Side-chain replacements in an antibody Fv against human PPT2

The target, human lysosomal thioesterase PPT2: SYKPVIVVHGLFDSSYSFRHLLEYINETHPGTVVTVLDLFDGRESLRPLWEQVQGFREAVVPIMAKAPQGVHLICYSQGGLVCRALLSVMDDHNVDSFISLSSPQMGQYGDTDYLKWLFPTSMRSNLYRICYSPWGQEFSICNYWHDPHHDDLYLNASSFLALINGERDHPNATVWRKNFLRVGHLVLIGGPDDGVITPWQSSFFGFYDANETVLEMEEQLVYLRDSFGLKTLLARGAIVRCPMAGISHTAWHSNRTLYETCIEPWLS

The starting Fv, with its heavy (HC) and light (LC) chains each numbered sequentially: VH: QVQLVQSGAEVKKPGSSVKVSCKASGGTFSSYAISWVRQAPGQGLEYLGYIIPIFGTANYNEKFKGRVTITADKSTSTAYMELSSLRSEDTAVYYCARSDIYDYEGSFDYWGQGTMVTVSS VL: DVVMTQSPLSLPVTLGQPASISCRSSQSLVYSDGNTYLNWFQQRPGQSPRRLIYKVSNRDSGVPDRFSGSGSGTDFTLKISRVEAEDVGVYYCMQGTHWPYTFGQGTKLEIK

Predicted complex (target, then binder):
Amino acid sequence: SYKPVIVVHGLFDSSYSFRHLLEYINETHPGTVVTVLDLFDGRESLRPLWEQVQGFREAVVPIMAKAPQGVHLICYSQGGLVCRALLSVMDDHNVDSFISLSSPQMGQYGDTDYLKWLFPTSMRSNLYRICYSPWGQEFSICNYWHDPHHDDLYLNASSFLALINGERDHPNATVWRKNFLRVGHLVLIGGPDDGVITPWQSSFFGFYDANETVLEMEEQLVYLRDSFGLKTLLARGAIVRCPMAGISHTAWHSNRTLYETCIEPWLS
Amino acid sequence: QVQLVQSGAEVKKPGSSVKVSCKASGGTFSSYAISWVRQAPGQGLEYLGYIIPIFGTANYNEKFKGRVTITADKSTSTAYMELSSLRSEDTAVYYCARSDIYDYEGSFDYWGQGTMVTVSS
Amino acid sequence: DVVMTQSPLSLPVTLGQPASISCRSSQSLVYSDGNTYLNWFQQRPGQSPRRLIYKVSNRDSGVPDRFSGSGSGTDFTLKISRVEAEDVGVYYCMQGTHWPYTFGQGTKLEIK
């Protein structure tokens, strides 16, 4: 009687990471069918995000077909970008709750622990040189790298984020907006102690201006222009913001209080 | 003064695999992208894929996906290309070439000497 | 895949005379950053390819100034103002804008 739940993992991640989340769902919503998609695991999560979107699309179609009443998405970190693009490209999705779990929705601009692990000799001020090149855009982390000091390069070279945000003209932008607006609820989860998503407000569609001052969602051009439907969703009361302090990036899917407060109410 | 030195010629039977190495010196290996390109006898150049060693993963030409594996060992500054399920059509000279990941303008500016792989029964 | 078409495929040239090699792409090679990632390579007999020109018109260090590149969009040209004996070999254009990166078929330059 509960809608099925589809879980999409993040960078360098796999389905095993969600074992605690699965336990919490089973305890509060017994009988719920939960599918943690086992695609693009580990280093395969560096594949271009459009390739990942296509693969996940193929996996979710049969699950959605078996659940005409709808499904829920829980999408973690990089996976939240995959899911948002998925909702834009599918004109027949039946997603009720899209739960974005500490995802870099407006991009990433930080020398974080796992970014330092990937780029041990680079500073965030130099990564635009890699990421805004043709071969750099063939790797997922560069698909959402957002250097506020090189916004012209971001707007022109981003093959993913600038397109799904409607920051660059695209022939499908109107259709993508229409499809995304079919979602019942957009649940945004994140917090100041995440340690990876930079700025952490990216999980709530906030981001840096050129002076590295965070502008909140309602101050962003993509919101003001309603480029992909954020203003419409907020006006409908469909956006839920659930910030929580004290949770590190790897702990969002294994914190019981976070689950009970921010996730559980939306798994009807 | 970047130098790329490849492993020696190989003769292989159809159905087997080959692994070619490309050792870099004279620069900072962590700043490289290493590409693999082949040239069948009397024919042109064909791009197989590349690896950025910092990422530890590669991008493959779809034509070869499933048969080619490109890896790198940062500790030895060496990239590897392994081609499996060899066919006679895979007889070619295999080249590695480097690009600077911080400056795409330096793409393919240094090439290895080539490794002849002959596939015959 | 972007198809790169070179013309001519065989180019016999008298020493001291100019040579011109055309390269045409099936798609624009202008990347979203405004740059055009069109390269030219020379492969002398028995040797590895050597980059001559990058980004349409920029000569590599050590490449003689008799080599020049030009073009835009989909149409590109490599010119040699006065062919010398050491210029014998095969010349390839290559695009680095669209994955997978692709080469032209090559132009064999010979002294007649």

All structures and binding changes here came from a computational model assessing predicted interfaces, and none was measured.

Round 1. Carrying HC I101E/Y104I and LC S32F/D33S, the binder formed a weaker predicted interaction than the starting baseline. Originally, HC I101 lay against target I130, HC Y104 covered target P134 and W135, and LC S32 hydrogen-bonded to the backbone of target N156, which LC D33 grazed. The variant could not be placed reliably, so its contacts are unknown. A carboxylate beside a hydrophobic side chain may have been costly, but no single replacement can be blamed.

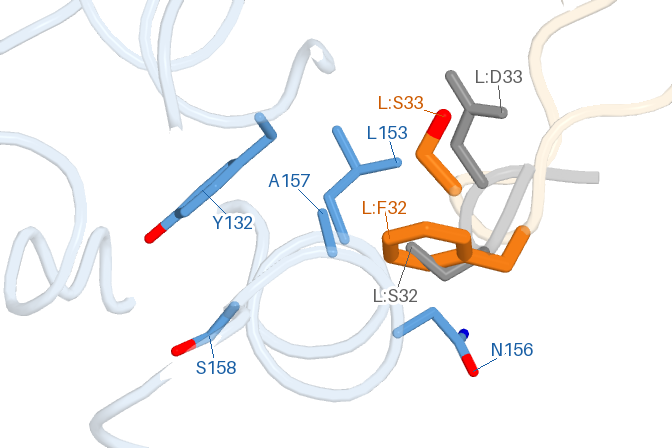
LC S32F/D33S near target Y132, L153 and N156, with old side chains in gray, new ones in orange and target residues in blue. These views use one predicted model apiece and draw its polar contacts as dashes; the discussion ignores those that don't recur across predictions.

Round 2. Next came HC I101Y/Y104F with LC T97F/W99K, and the result was a looser predicted binder than the baseline. Besides altering the same HC positions, this put a ring where LC T97 had skimmed target P134 and a flexible cation where LC W99 had rested against target E138. The modelled pose was again too uncertain to explain the loss.

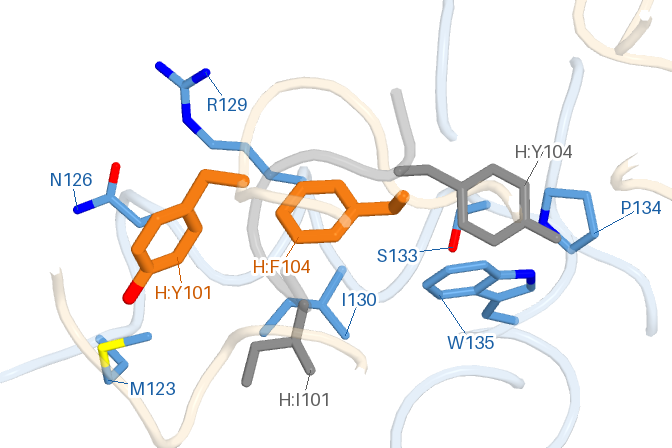
HC I101Y/Y104F beside target R129, I130, P134 and W135.

Round 3. HC S99V/I101Y/Y102G/G106S/S107P rendered the binder far more potent in predicted binding, and it became the baseline. HC V99 reached target W135, whereas serine had lacked a stable partner. HC Y101 kept the contact with target I130 and extended to R129 and W135. HC G102 lost the backbone hydrogen bond to target R129, while HC S106 and P107 only brushed target W135. Elsewhere, LC D33 gained a backbone hydrogen bond with target N156. Better nonpolar enclosure of the tryptophan is a plausible explanation, though the credit belongs to the whole set.

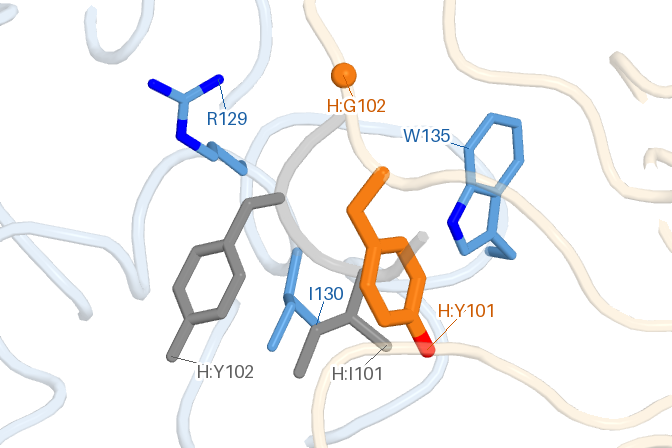
HC I101Y/Y102G with target R129, I130 and W135, the old binder superimposed on the new pose.

Round 4. The LC Y101R variant was set against the new baseline, and its computed binding was about the same. Arginine stayed against target W135 but traded tyrosine's hydrogen bond to that residue's backbone for a salt bridge with target E138, which also gained a hydrogen bond from HC Y50. The polar gains and losses may have cancelled, and the baseline stood.

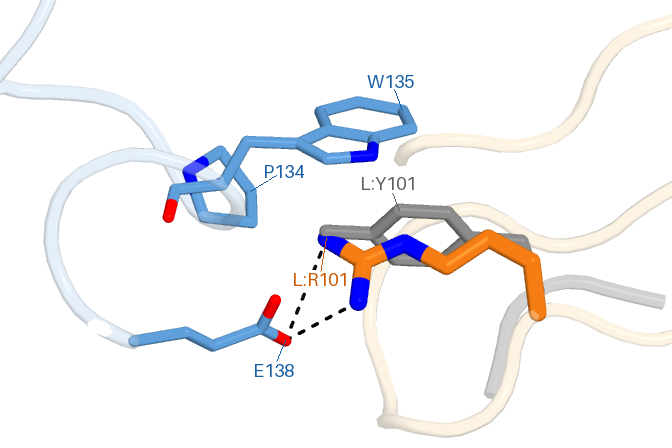
LC Y101R with target P134, W135 and E138.

Round 5. Under HC E105V, the modelled interface became neither clearly stronger nor weaker. Glutamate had been at the fringe of target R129 and W135. Valine settled against the tryptophan, and HC G102 recovered the backbone bond to target R129, but HC F55 lost target I141. Extra nonpolar contact here apparently brought no net benefit, so glutamate stayed.

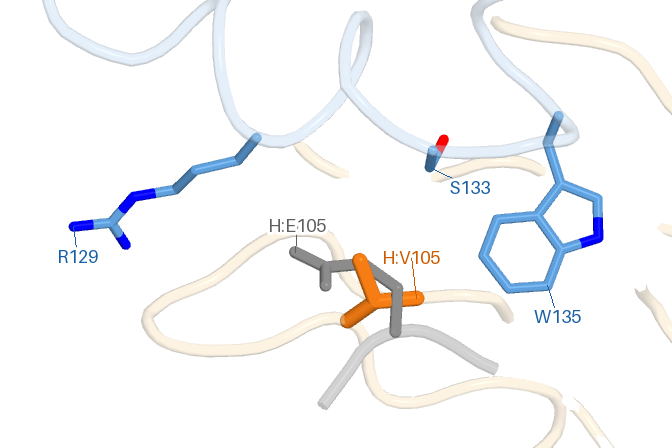
HC E105V near target R129, S133 and W135.

Round 6. LC S32R was evaluated for its effect on binding, and the prediction was neutral. Serine's hydrogen bond to the target N156 backbone gave way to contact with target S159, and the new positive charge sat close to target R168. Added contacts from HC I54 to target L118 and L127 may have offset the lost bond and likely repulsion. The replacement was dropped.

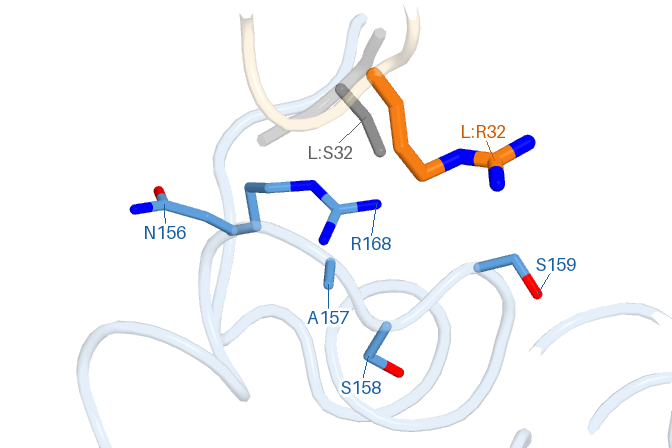
LC S32R beside target N156, S159 and R168.

Round 7. With HC D103E/E105W/P107G, the binder's predicted interaction was weaker than the baseline's, and the set was discarded. HC W105 spread much further than glutamate had, across target Y128, R129, I130, Y132, S133 and W135, and bonded to the R129 backbone. HC E103 and G107 made only glancing contact, while HC F55 lost target I130 and HC G56 lost its bond to target R43. Those losses, or a floppier loop without proline, may have outweighed the broad tryptophan contact.

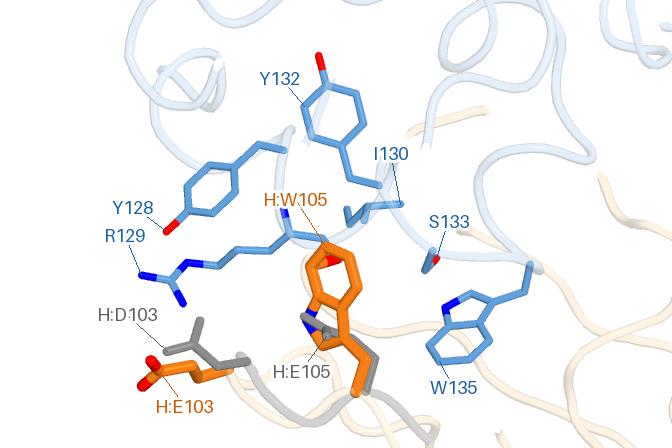
HC D103E/E105W with target Y128, R129, I130, Y132, S133 and W135.

Round 8. HC Y101F was paired with LC Y101R, giving a tighter predicted binder that became the baseline. Phenylalanine retained the contacts with target R129, I130 and W135 and added S133. LC R101 again exchanged a backbone hydrogen bond for the salt bridge to target E138. Since the arginine alone had been neutral, the gain presumably required removing the HC hydroxyl, which may have let the ring sit better in a largely nonpolar spot. Whether phenylalanine would have sufficed alone was not tested.

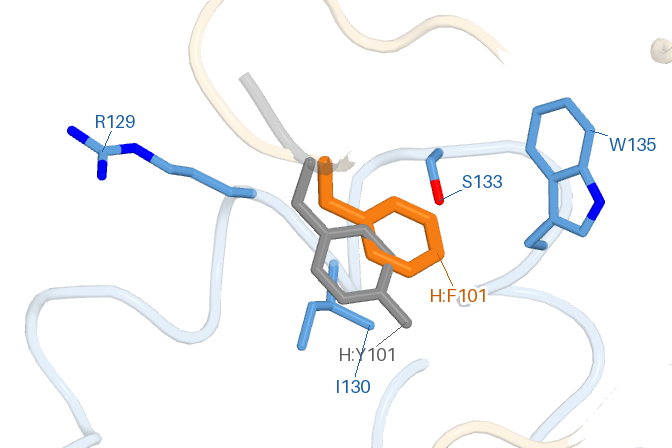
HC Y101F among target R129, I130, S133 and W135.

Round 9. HC T57A/S106Y left the binder about equally potent in the model and was not adopted. HC T57 had touched target L46 and F139, and the shorter alanine reached only F139. Neither serine nor tyrosine at HC 106 engaged the target consistently. This suggested that the contact with target L46 was dispensable.

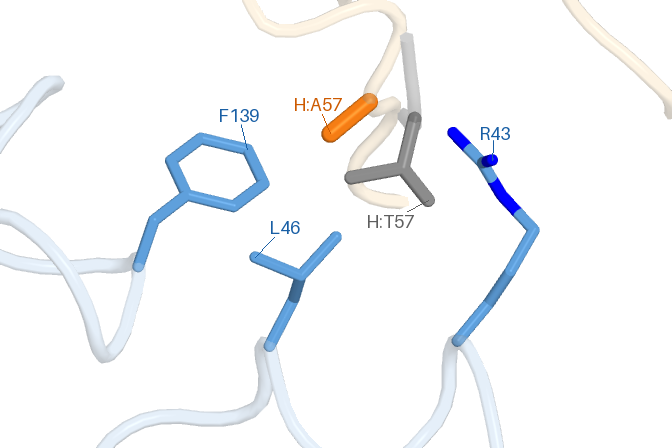
HC T57A near target R43, L46 and F139.

Round 10. Compared with the baseline, LC Y31W was essentially indistinguishable in predicted binding. Tyrosine had lain against target P134 and A157, and the larger indole added Y132, S133 and Q137, while HC F55 lost target I141. The contacts do not clearly explain why the wider footprint brought no gain, and tyrosine was retained.

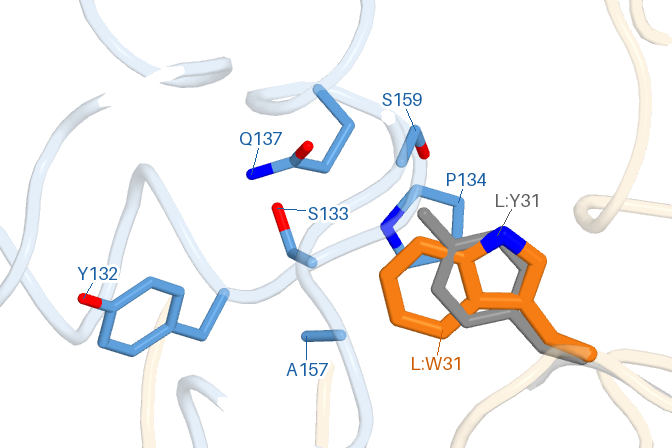
LC Y31W with target Y132, S133, P134, Q137 and A157.

Round 11. With HC S106Y alone, the computed interface stayed about as strong, leaving the baseline unchanged. Like the serine before it, the tyrosine found no lasting partner, which fits the flat result. Shifts elsewhere, including a hydrogen bond from HC E105 to the target W135 backbone, made no evident difference.

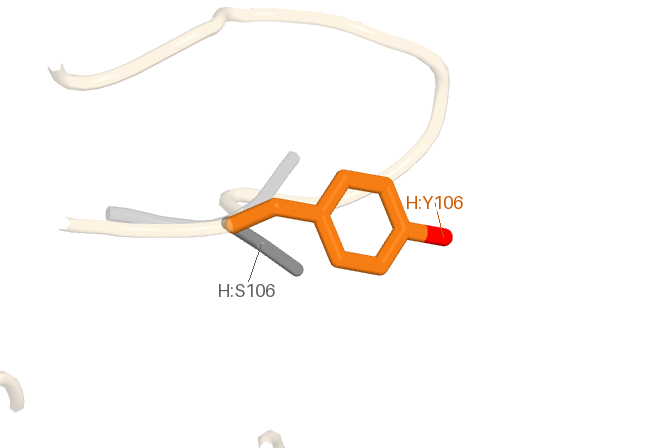
HC S106Y, with no target residue near enough to be drawn.

Round 12. For LC W99N, the predicted effect on binding was neutral. Asparagine met target E138 as tryptophan had, suggesting that this contact did not need a large ring. Target R47 meanwhile lost its hydrogen bond with HC N59 and gained a salt bridge with HC E62, though near the like charge of HC K65. The baseline kept its tryptophan.

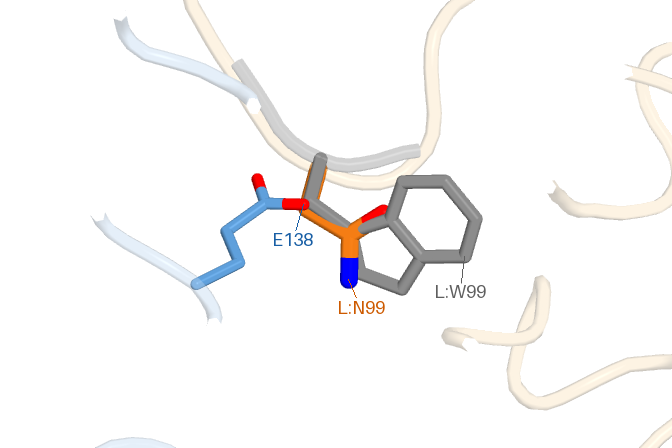
LC W99N beside target E138.

Round 13. Carrying HC G102E/S106Y and LC Y31W, the binder formed a stronger predicted interaction and became the baseline. HC E102 made a backbone hydrogen bond to target R129, which glycine had only grazed. HC Y106 now lay against target S133, P134 and W135, and LC W31 repeated its wider footprint. Both aromatic replacements had been neutral alone, so the gain seems to have needed the glutamate or the combination. Replacing glycine may have steadied the loop and brought HC Y106 into reach. No salt bridge from the glutamate was seen.

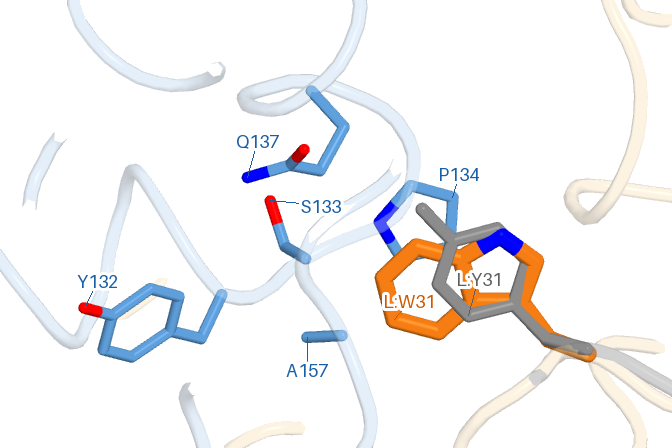
LC Y31W against target Y132, S133, P134, Q137 and A157.

Round 14. LC Y37V/R101Y produced a far looser predicted binder than the baseline and was rejected. Valine did not keep the contact LC Y37 had made with target P134. LC Y101 stayed against target W135 and bonded to the P134 backbone, but target E138 lost both the salt bridge and its hydrogen bond with HC Y50. Tyrosine and arginine had been comparable in round 4, which casts suspicion on LC Y37V, although the surroundings had since changed.

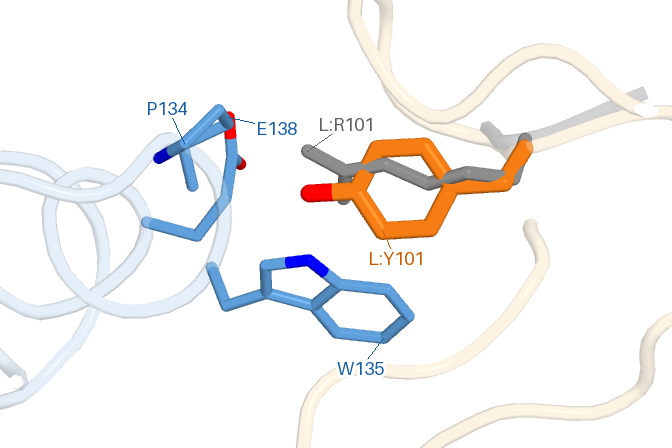
LC R101Y with target P134, W135 and E138.

The best design overall came from round 13 and differed from the start by HC S99V/I101F/Y102E/G106Y/S107P and LC Y31W/Y101R. It had a confidently modelled interface and was predicted to bind far better than the starting Fv.

Its sequence: VH: QVQLVQSGAEVKKPGSSVKVSCKASGGTFSSYAISWVRQAPGQGLEYLGYIIPIFGTANYNEKFKGRVTITADKSTSTAYMELSSLRSEDTAVYYCARVDFEDYEYPFDYWGQGTMVTVSS VL: DVVMTQSPLSLPVTLGQPASISCRSSQSLVWSDGNTYLNWFQQRPGQSPRRLIYKVSNRDSGVPDRFSGSGSGTDFTLKISRVEAEDVGVYYCMQGTHWPRTFGQGTKLEIK

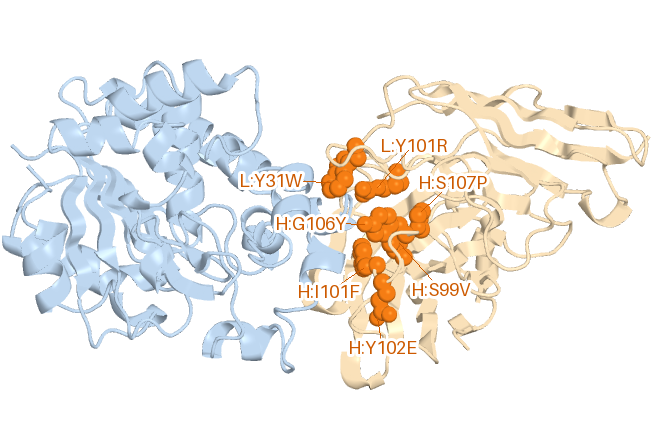
The whole final complex, with PPT2 in pale blue, the binder in pale orange and side chains that differ from the start as orange spheres.

The predictions favored a binder that surrounds target I130, P134 and W135 with nonpolar and aromatic side chains. In the best design, that meant a compact valine at HC 99, phenylalanine at HC 101, proline at HC 107, and aromatic rings at HC 106, LC 31 and LC 37. Alongside them, HC Y50, I52, I54 and F55 covered the hydrophobic patch around target F119, I130 and F139, though they were never varied. Polar contacts came from LC R101 and HC Y50 to target E138, HC N59 to target R47, the HC E102 backbone to target R129, and LC S32 to target N156. HC 57, LC 32 and LC 99 appeared tolerant of change.

The predictions disfavored shrinking LC Y37 while removing the LC R101 salt bridge, combining a bulky HC 105 with glycine at HC 107, and the sets that replaced HC Y104, although none of those changes was isolated. Extra contact alone was often not enough: every predicted gain came from a combination, sometimes including replacements that had been neutral by themselves.